The target is a TNase-like domain-containing protein from Sphingomonadales, possibly just one domain of it. The site is a mostly helical surface with adjoining strand and loop residues, and the binder is a nanobody.

Target sequence: MLTASLLLALTAAPQTPCTVTDGDTIRCGEERVRVTGIDAPETRACRQGRRCVEGDGAASTRAMEALVDGAELTFVRLGQDRYGRTLAVVYANGVNVACVQLAARQACYVERWDDRRLVAADCPALAASRAVS

Starting nanobody: EVQLVESGGGLVQPGGSLRLSCAASGFTLSNSYIGWFRQAPGQEREFVAWIYGKGGFTYYSDSAKGRFTISRDNAKNTVYLQMNSLKPEDTGVYFCAKLSSGRLTLEGWGSWGQGTQVTVSS

This is the structural model for those sequences.
């Protein structure tokens, strides 16, 4: 039985197929979706003054592609960022993709970005072990 | 009906190896998460490793990392746990389980096998 909050937050996937931009971002038609609560390695050199996640950005991208490809996607949409991206928890075949990226070490957990701690609720041990400031 | 049957347990000396099998029926592995857990007498069930049926995704507990390897054969609908460098603290009943909810918590693993005993002793 789902809580009232969870039921109100779930929305159907867009009709347009989704593609993966990088290890924490997907694009579904015109909607750019930023997976909340995690930060993936960049595919390019780290920008000056930004704390960047260590790792292989291409590998992180391929991991997200493997999760999204052929999967039924559902979203918990939480709002938009200043760049117009939808902030969301993304489920692929019912499993939180942020949790899988954390388990694969293809992303780190950022607590302040995990709105209502939805990611931590789905995989608390992974959120704890992969946490960064 | 989802069924999971573990095999391959036994008695082994410290430093030895065992390969556990989890034969699955009633579902296909390709879109499923299968995990291995273990339980020593008087202890709570402890996570060991899980594997997703595609994409090369695996995850290991700290105690398993570097010594154990989880793998799958989708054609045989079977998941394996290769356990090397076994220690007395690895002793317990080993269970495989299928994730039934979208949460990677103990409660999310909704289908369990009956277990296979692993004993590591001199």
């Amino acid at each position: 039985m789902l809580t009232a909050s969870l039921l109100l937050a779930l929305t159907a996937a867009p009709q347009t197929p989704c593609t993966v931009t990088d290890g924490d971002t997907i694009r579904c038609g015109e909607e750019r979706v930023r997976v909340t609560g995690i930060d993936a390695p960049e595919t390019r050199a780290c920008r000056q003054g930004r704390r960047c996640v260590e790792g292989d950005g291409a590998a992180s991208t391929r991991a997200m592609e493997a999760l999204v490809d052929g999967a039924e996607l559902t979203f918990v949409r939480l709002g938009q960022d200043r760049y117009g991206r939808t902030l969301a928890v993304v489920y692929a075949n019912g499993v939180n993709v942020a949790c899988v990226q954390l388990a694969a070490r293809q992303a780190c957990y950022v607590e302040r970005w995990d709105d209502r701690r939805l990611v931590a609720a789905d995989c608390p041990a992974l959120a704890a072990s992969r946490a960064v400031s | 009906e989802v069924q999971l049957v573990e095999s391959g347990g036994g008695l082994v000396q410290p430093g030895g190896s065992l390969r556990l099998s989890c034969a699955a029926s009633g579902f296909t592995l390709s879109n499923s998460y299968i995990g291995w857990f273990r339980q020593a007498p008087g202890q709570e069930r402890e996570f060991v490793a899980w594997i997703y049926g595609k994409g090369g995704f695996t995850y290991y507990s700290d105690s398993a990392k570097g010594r154990f390897t989880i793998s799958r054969d989708n054609a045989k609908n079977t998941v394996y746990l290769q356990m090397n460098s076994l220690k007395p603290e690895d002793t317990g009943v080993y269970f495989c389980a299928k994730l039934s909810s979208g949460r990677l918590t103990l409660e999310g693993w909704g289908s369990w096998g009956q277990g296979t005993q692993v004993t590591v002793s001199s």

Numbering runs sequentially along each chain, not by an antibody scheme. All structures and outcomes here are computed predictions, unverified by measurement.

Step 1 swaps Trp50 to Glu and Tyr59 to Lys in the binder's CDR2. Both rings rest on target Ala103, and Tyr59 also meets target Leu126. With these swaps installed, the nanobody is predicted to be a far inferior binder. No reliable pose emerges, probably because charges suit this nonpolar patch poorly, though neither swap can be singled out.

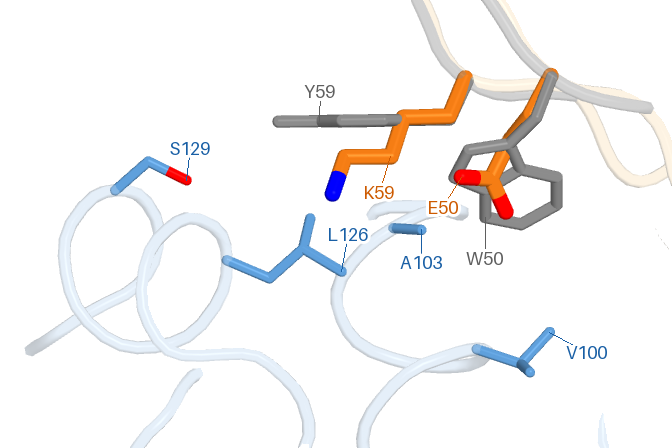
Trp50 to Glu and Tyr59 to Lys overlaid on the earlier pose, with old side chains gray, new ones orange, and target Val100, Ala103, Leu126 and Ser129 blue. The close-ups each come from a single predicted structure, whose polar contacts are dashed; the description keeps to bonds found in a majority of the models.

Step 2 swaps Tyr33 to Trp in CDR1, where the tyrosine lies against target Val95 and Val100. Predicted binding is better than that of the start, so this becomes the working design. Tryptophan keeps both contacts and reaches target Leu67, likely burying more hydrophobic surface.

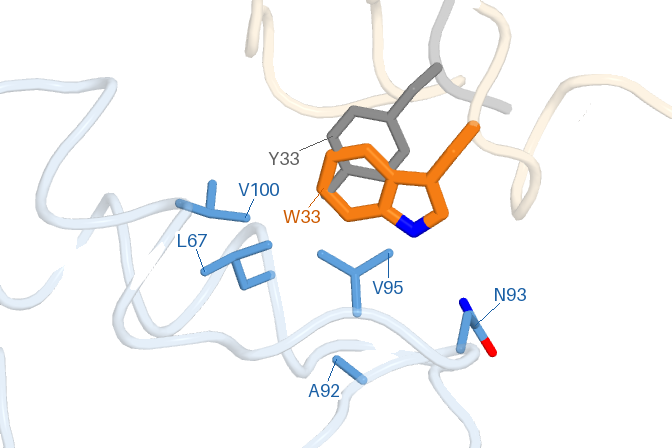
Tyr33 to Trp beside target Leu67, Val95 and Val100.

Step 3 swaps Ser101 to Gly in CDR3, where the serine grazes target Gly94. The swap undermines the modelled interaction. Glycine still grazes Gly94 and binder Leu104 gains target Cys99, so the contacts don't explain the loss. A floppier loop might.

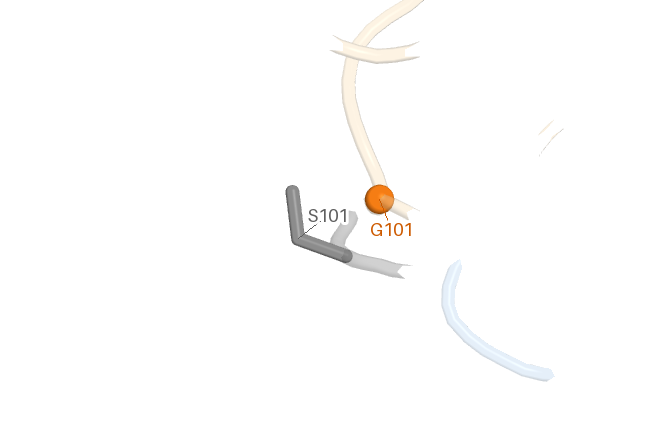
Ser101 to Gly, with no target residue close enough to draw.

Step 4 swaps Trp33 to Tyr and Phe57 to Thr. Trp33 covers target Leu67, Val95 and Val100, while Phe57, in CDR2, covers target Ala63, Ala66, Leu67 and Val100. Put into the working design, the pair severely impairs predicted binding. The model finds no convincing pose. Since the start docked with Tyr33, losing the phenyl ring is the likelier cause.

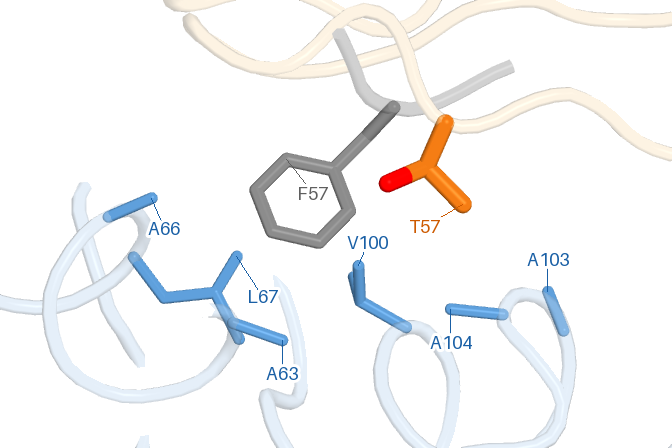
Phe57 to Thr among target Ala63, Ala66, Leu67 and Val100.

Step 5 swaps Asn31 to Arg in CDR1 and Leu104 to Phe in CDR3. Asn31 brushes target Asn93, while Leu104 touches target Val95 and shares a backbone hydrogen bond with target Asp122. In this variant, the binder's computed hold is weaker. Arg31 makes only glancing contacts, Phe104 adds target Cys99, and binder Trp50 gains target Leu126. However, binder Arg103 loses its salt bridge to Asp122, which may outweigh the extra packing.

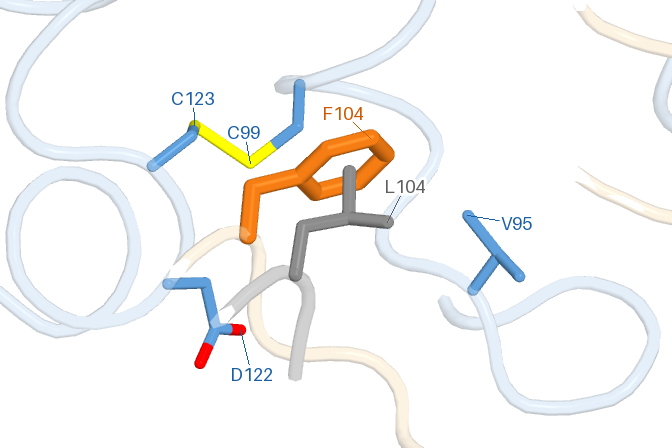
Leu104 to Phe near target Val95, Cys99, Asp122 and Cys123.

Step 6 swaps Leu99 to Asp and Arg103 to Gly, both in CDR3. Leu99 sits on target Val95, and Arg103 lies against target Asp122, forming the salt bridge. With both installed, the nanobody is expected to be a much poorer binder. It cannot be placed with confidence, plausibly because a greasy contact and a charge pair disappear together.

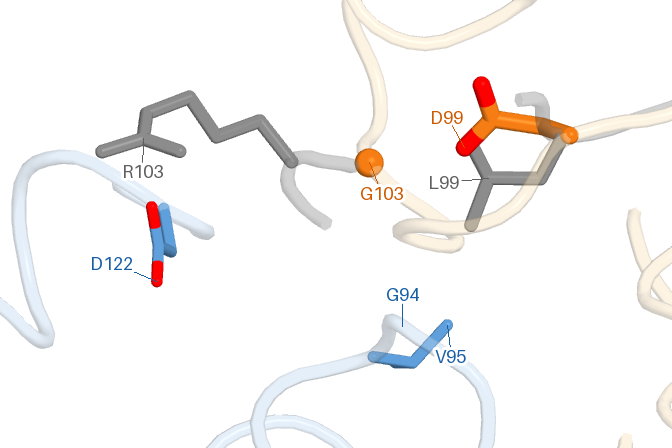
Leu99 to Asp and Arg103 to Gly overlaid on the earlier pose, with target Gly94, Val95 and Asp122.

Step 7 swaps Ser101 to Glu and Arg103 to Asp, replacing the light touch on target Gly94 and the partner of target Asp122. Predicted binding is far worse than the working design's. No dependable pose results, and the newly acidic loop probably repels Asp122.

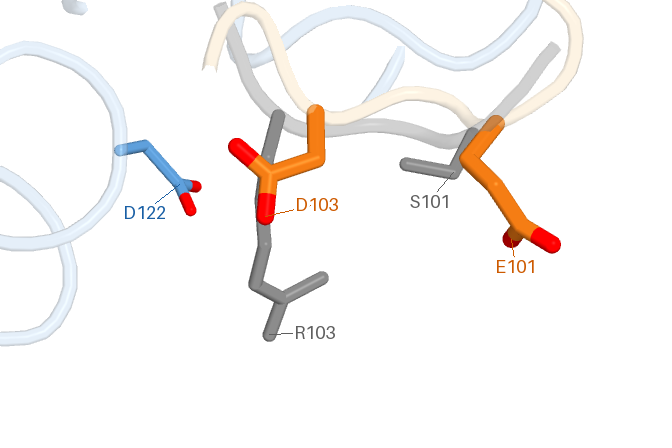
Ser101 to Glu and Arg103 to Asp overlaid on the earlier pose, with target Asp122.

Step 8 swaps Arg103 to Lys, again at the salt bridge to target Asp122. As a result, the modelled interaction is weakened. Lysine still touches Asp122 but forms no bridge, and binder Leu99 loses target Val95. Positive charge alone seems insufficient, perhaps because the pairing needs arginine's longer reach and forked tip.

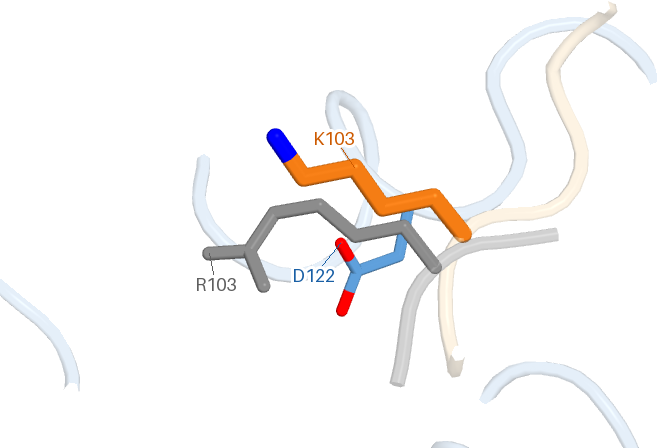
Arg103 to Lys beside target Asp122.

Step 9 swaps Asn31 to Arg alone, where the asparagine skims target Asn93. In the working design, this change impairs predicted binding. Arginine only brushes target Gly70 and Asn93, which offers no clear explanation. It does mean that step 5's loss cannot be pinned on Phe104.

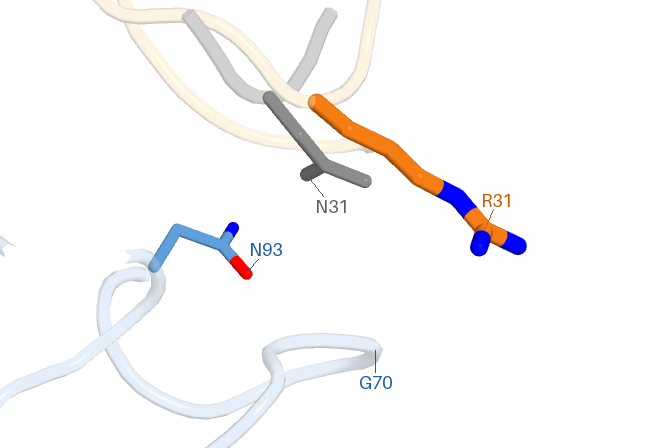
Asn31 to Arg near target Gly70 and Asn93.

Step 10 swaps Leu104 to Ile, at the residue that touches target Val95 and bonds to the backbone of target Asp122. This variant's computed hold is much weaker. There is no trustworthy pose to inspect, but isoleucine branches next to the backbone and may distort that hydrogen bond or crowd its neighbours.

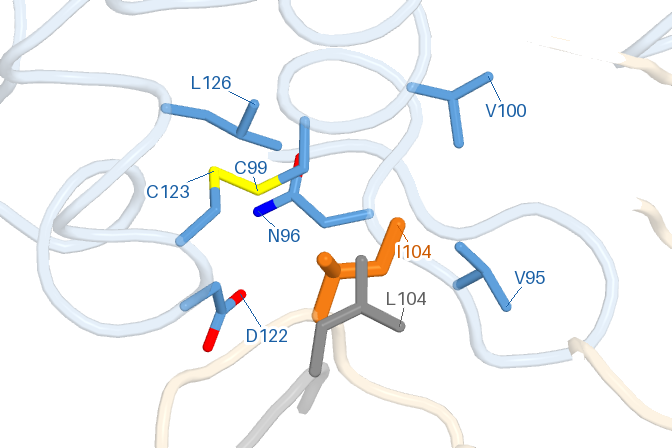
Leu104 to Ile among target Val95, Cys99, Asp122 and Cys123.

Step 11 swaps Tyr52 to Lys and Phe57 to Val in CDR2. Tyr52 contacts target Leu67 and hydrogen-bonds to target Asn93, while Phe57 spans target Ala63, Ala66, Leu67 and Val100. With these installed, the nanobody is predicted to be a far inferior binder. It has no reliable pose, likely because so much aromatic cover is removed from a hydrophobic surface.

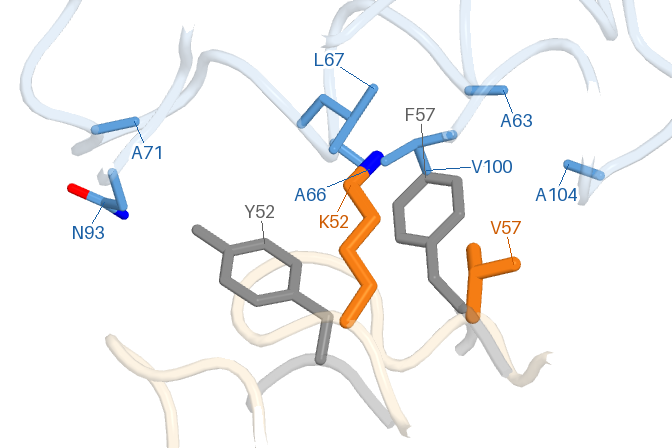
Tyr52 to Lys and Phe57 to Val overlaid on the earlier pose, with target Ala66, Leu67, Asn93 and Val100.

Step 12 swaps Arg103 to Glu, reversing the charge that pairs with target Asp122. Expected binding is far worse than the working design's. No credible pose is found, consistent with repulsion between carboxylates.

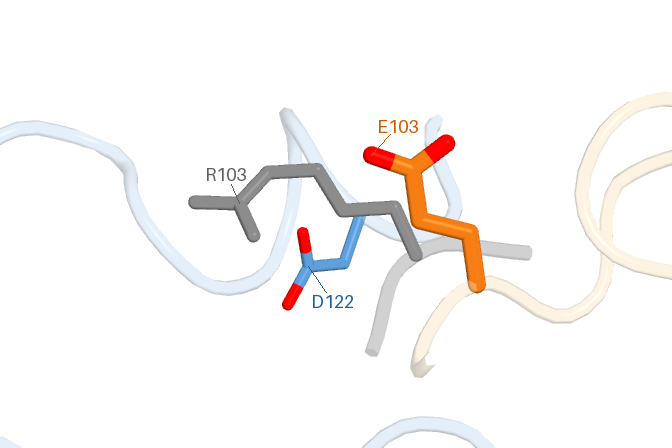
Arg103 to Glu beside target Asp122.

Step 13 swaps Ser101 to Pro and Arg103 to Pro, at the residues that graze target Gly94 and bridge to target Asp122. The swaps undermine the modelled interaction. The prolines settle against Gly94 and Asp122 respectively, but the salt bridge is gone and binder Phe57 loses target Leu67. Their packing or rigidity may partly cushion the loss of arginine.

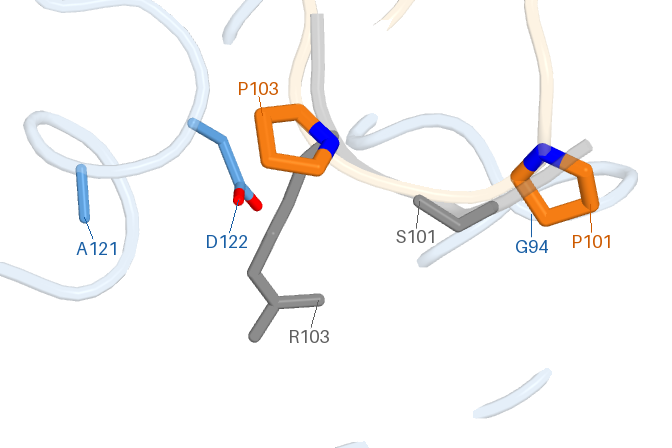
Ser101 to Pro and Arg103 to Pro near target Gly94, Ala121 and Asp122.

Step 14 swaps Phe57 to Val alone, at the ring lying across target Ala63, Ala66, Leu67 and Val100. Placed in the working design, it impairs predicted binding. Valine just skims target Ala66, Val100 and Ala104, and is probably too short for the patch. Binder Leu104 gains target Cys123, but binder Arg103 loses its salt bridge.

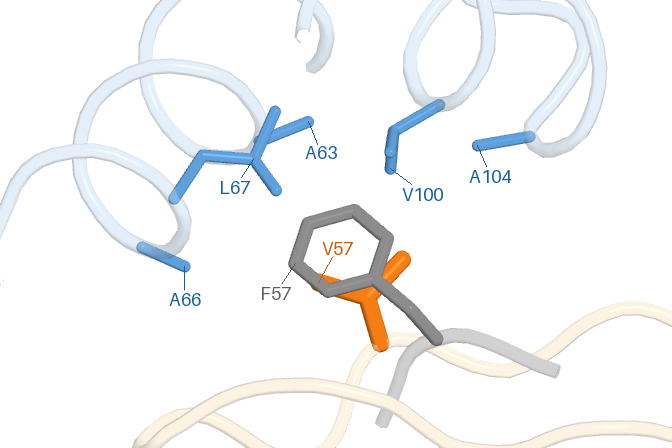
Phe57 to Val among target Ala63, Ala66, Leu67, Val100 and Ala104.

Step 15 swaps Trp33 to Leu and Thr105 to Ile. Trp33 covers target Leu67, Val95 and Val100, while Thr105, in CDR3, scarcely reaches target Ala121 and Asp122. In this variant, the predicted hold is much stronger, and both swaps join the working design.

Leu33 keeps only Val95, and Ile105 rests on target Pro124. Binder Tyr52 gains target Val95 and Val100, plus a hydrogen bond to the backbone of target Ala92. Meanwhile, binder Leu99 loses Val95, and binder Gly102 loses its backbone bond to target Gly94. The smaller leucine may let Tyr52 seat more closely while isoleucine supplies a nonpolar partner for the proline, but neither swap is tested alone.

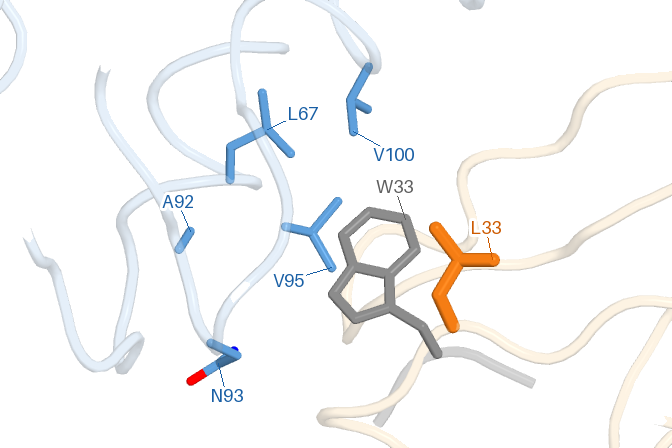
Trp33 to Leu beside target Leu67, Ala92, Asn93, Val95 and Val100.

That is the best design overall. It differs from the start by Tyr33 to Leu and Thr105 to Ile, has a confidently modelled interface, and is predicted to bind far better.

Final nanobody: EVQLVESGGGLVQPGGSLRLSCAASGFTLSNSLIGWFRQAPGQEREFVAWIYGKGGFTYYSDSAKGRFTISRDNAKNTVYLQMNSLKPEDTGVYFCAKLSSGRLILEGWGSWGQGTQVTVSS

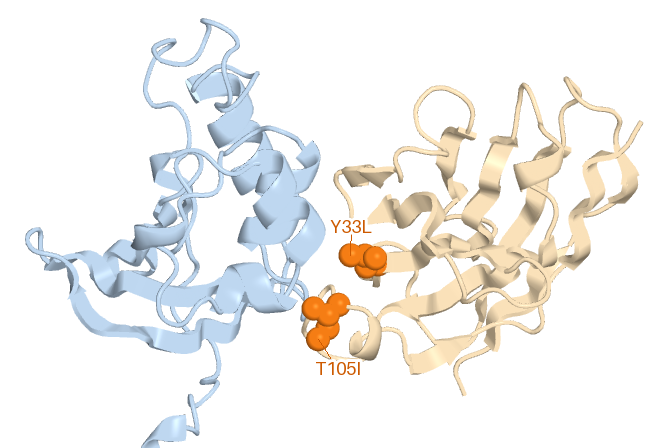
The whole final complex, with the target pale blue, the binder pale orange and side chains that differ from the start as orange spheres.

For this target, the predictions favor a broad hydrophobic face with a well-placed charge pair. In the binder's CDR2, that means aromatics: Tyr52 and Phe57 over target Leu67 and Val100, and Trp50 and Tyr59 around target Ala103. In CDR3, they favor arginine at 103 opposite target Asp122, with Ser101 and Leu104 retained. They also favor binder Leu33 and Ile105 as a pair, against target Val95 and Pro124.

On the binder, the predictions argue against shrinking Phe57, trading CDR2 rings for charges, or introducing arginine at 31, glycine at 101 or isoleucine at 104. Every variant that replaces Arg103 is predicted to bind worse, and those with an acid there far worse.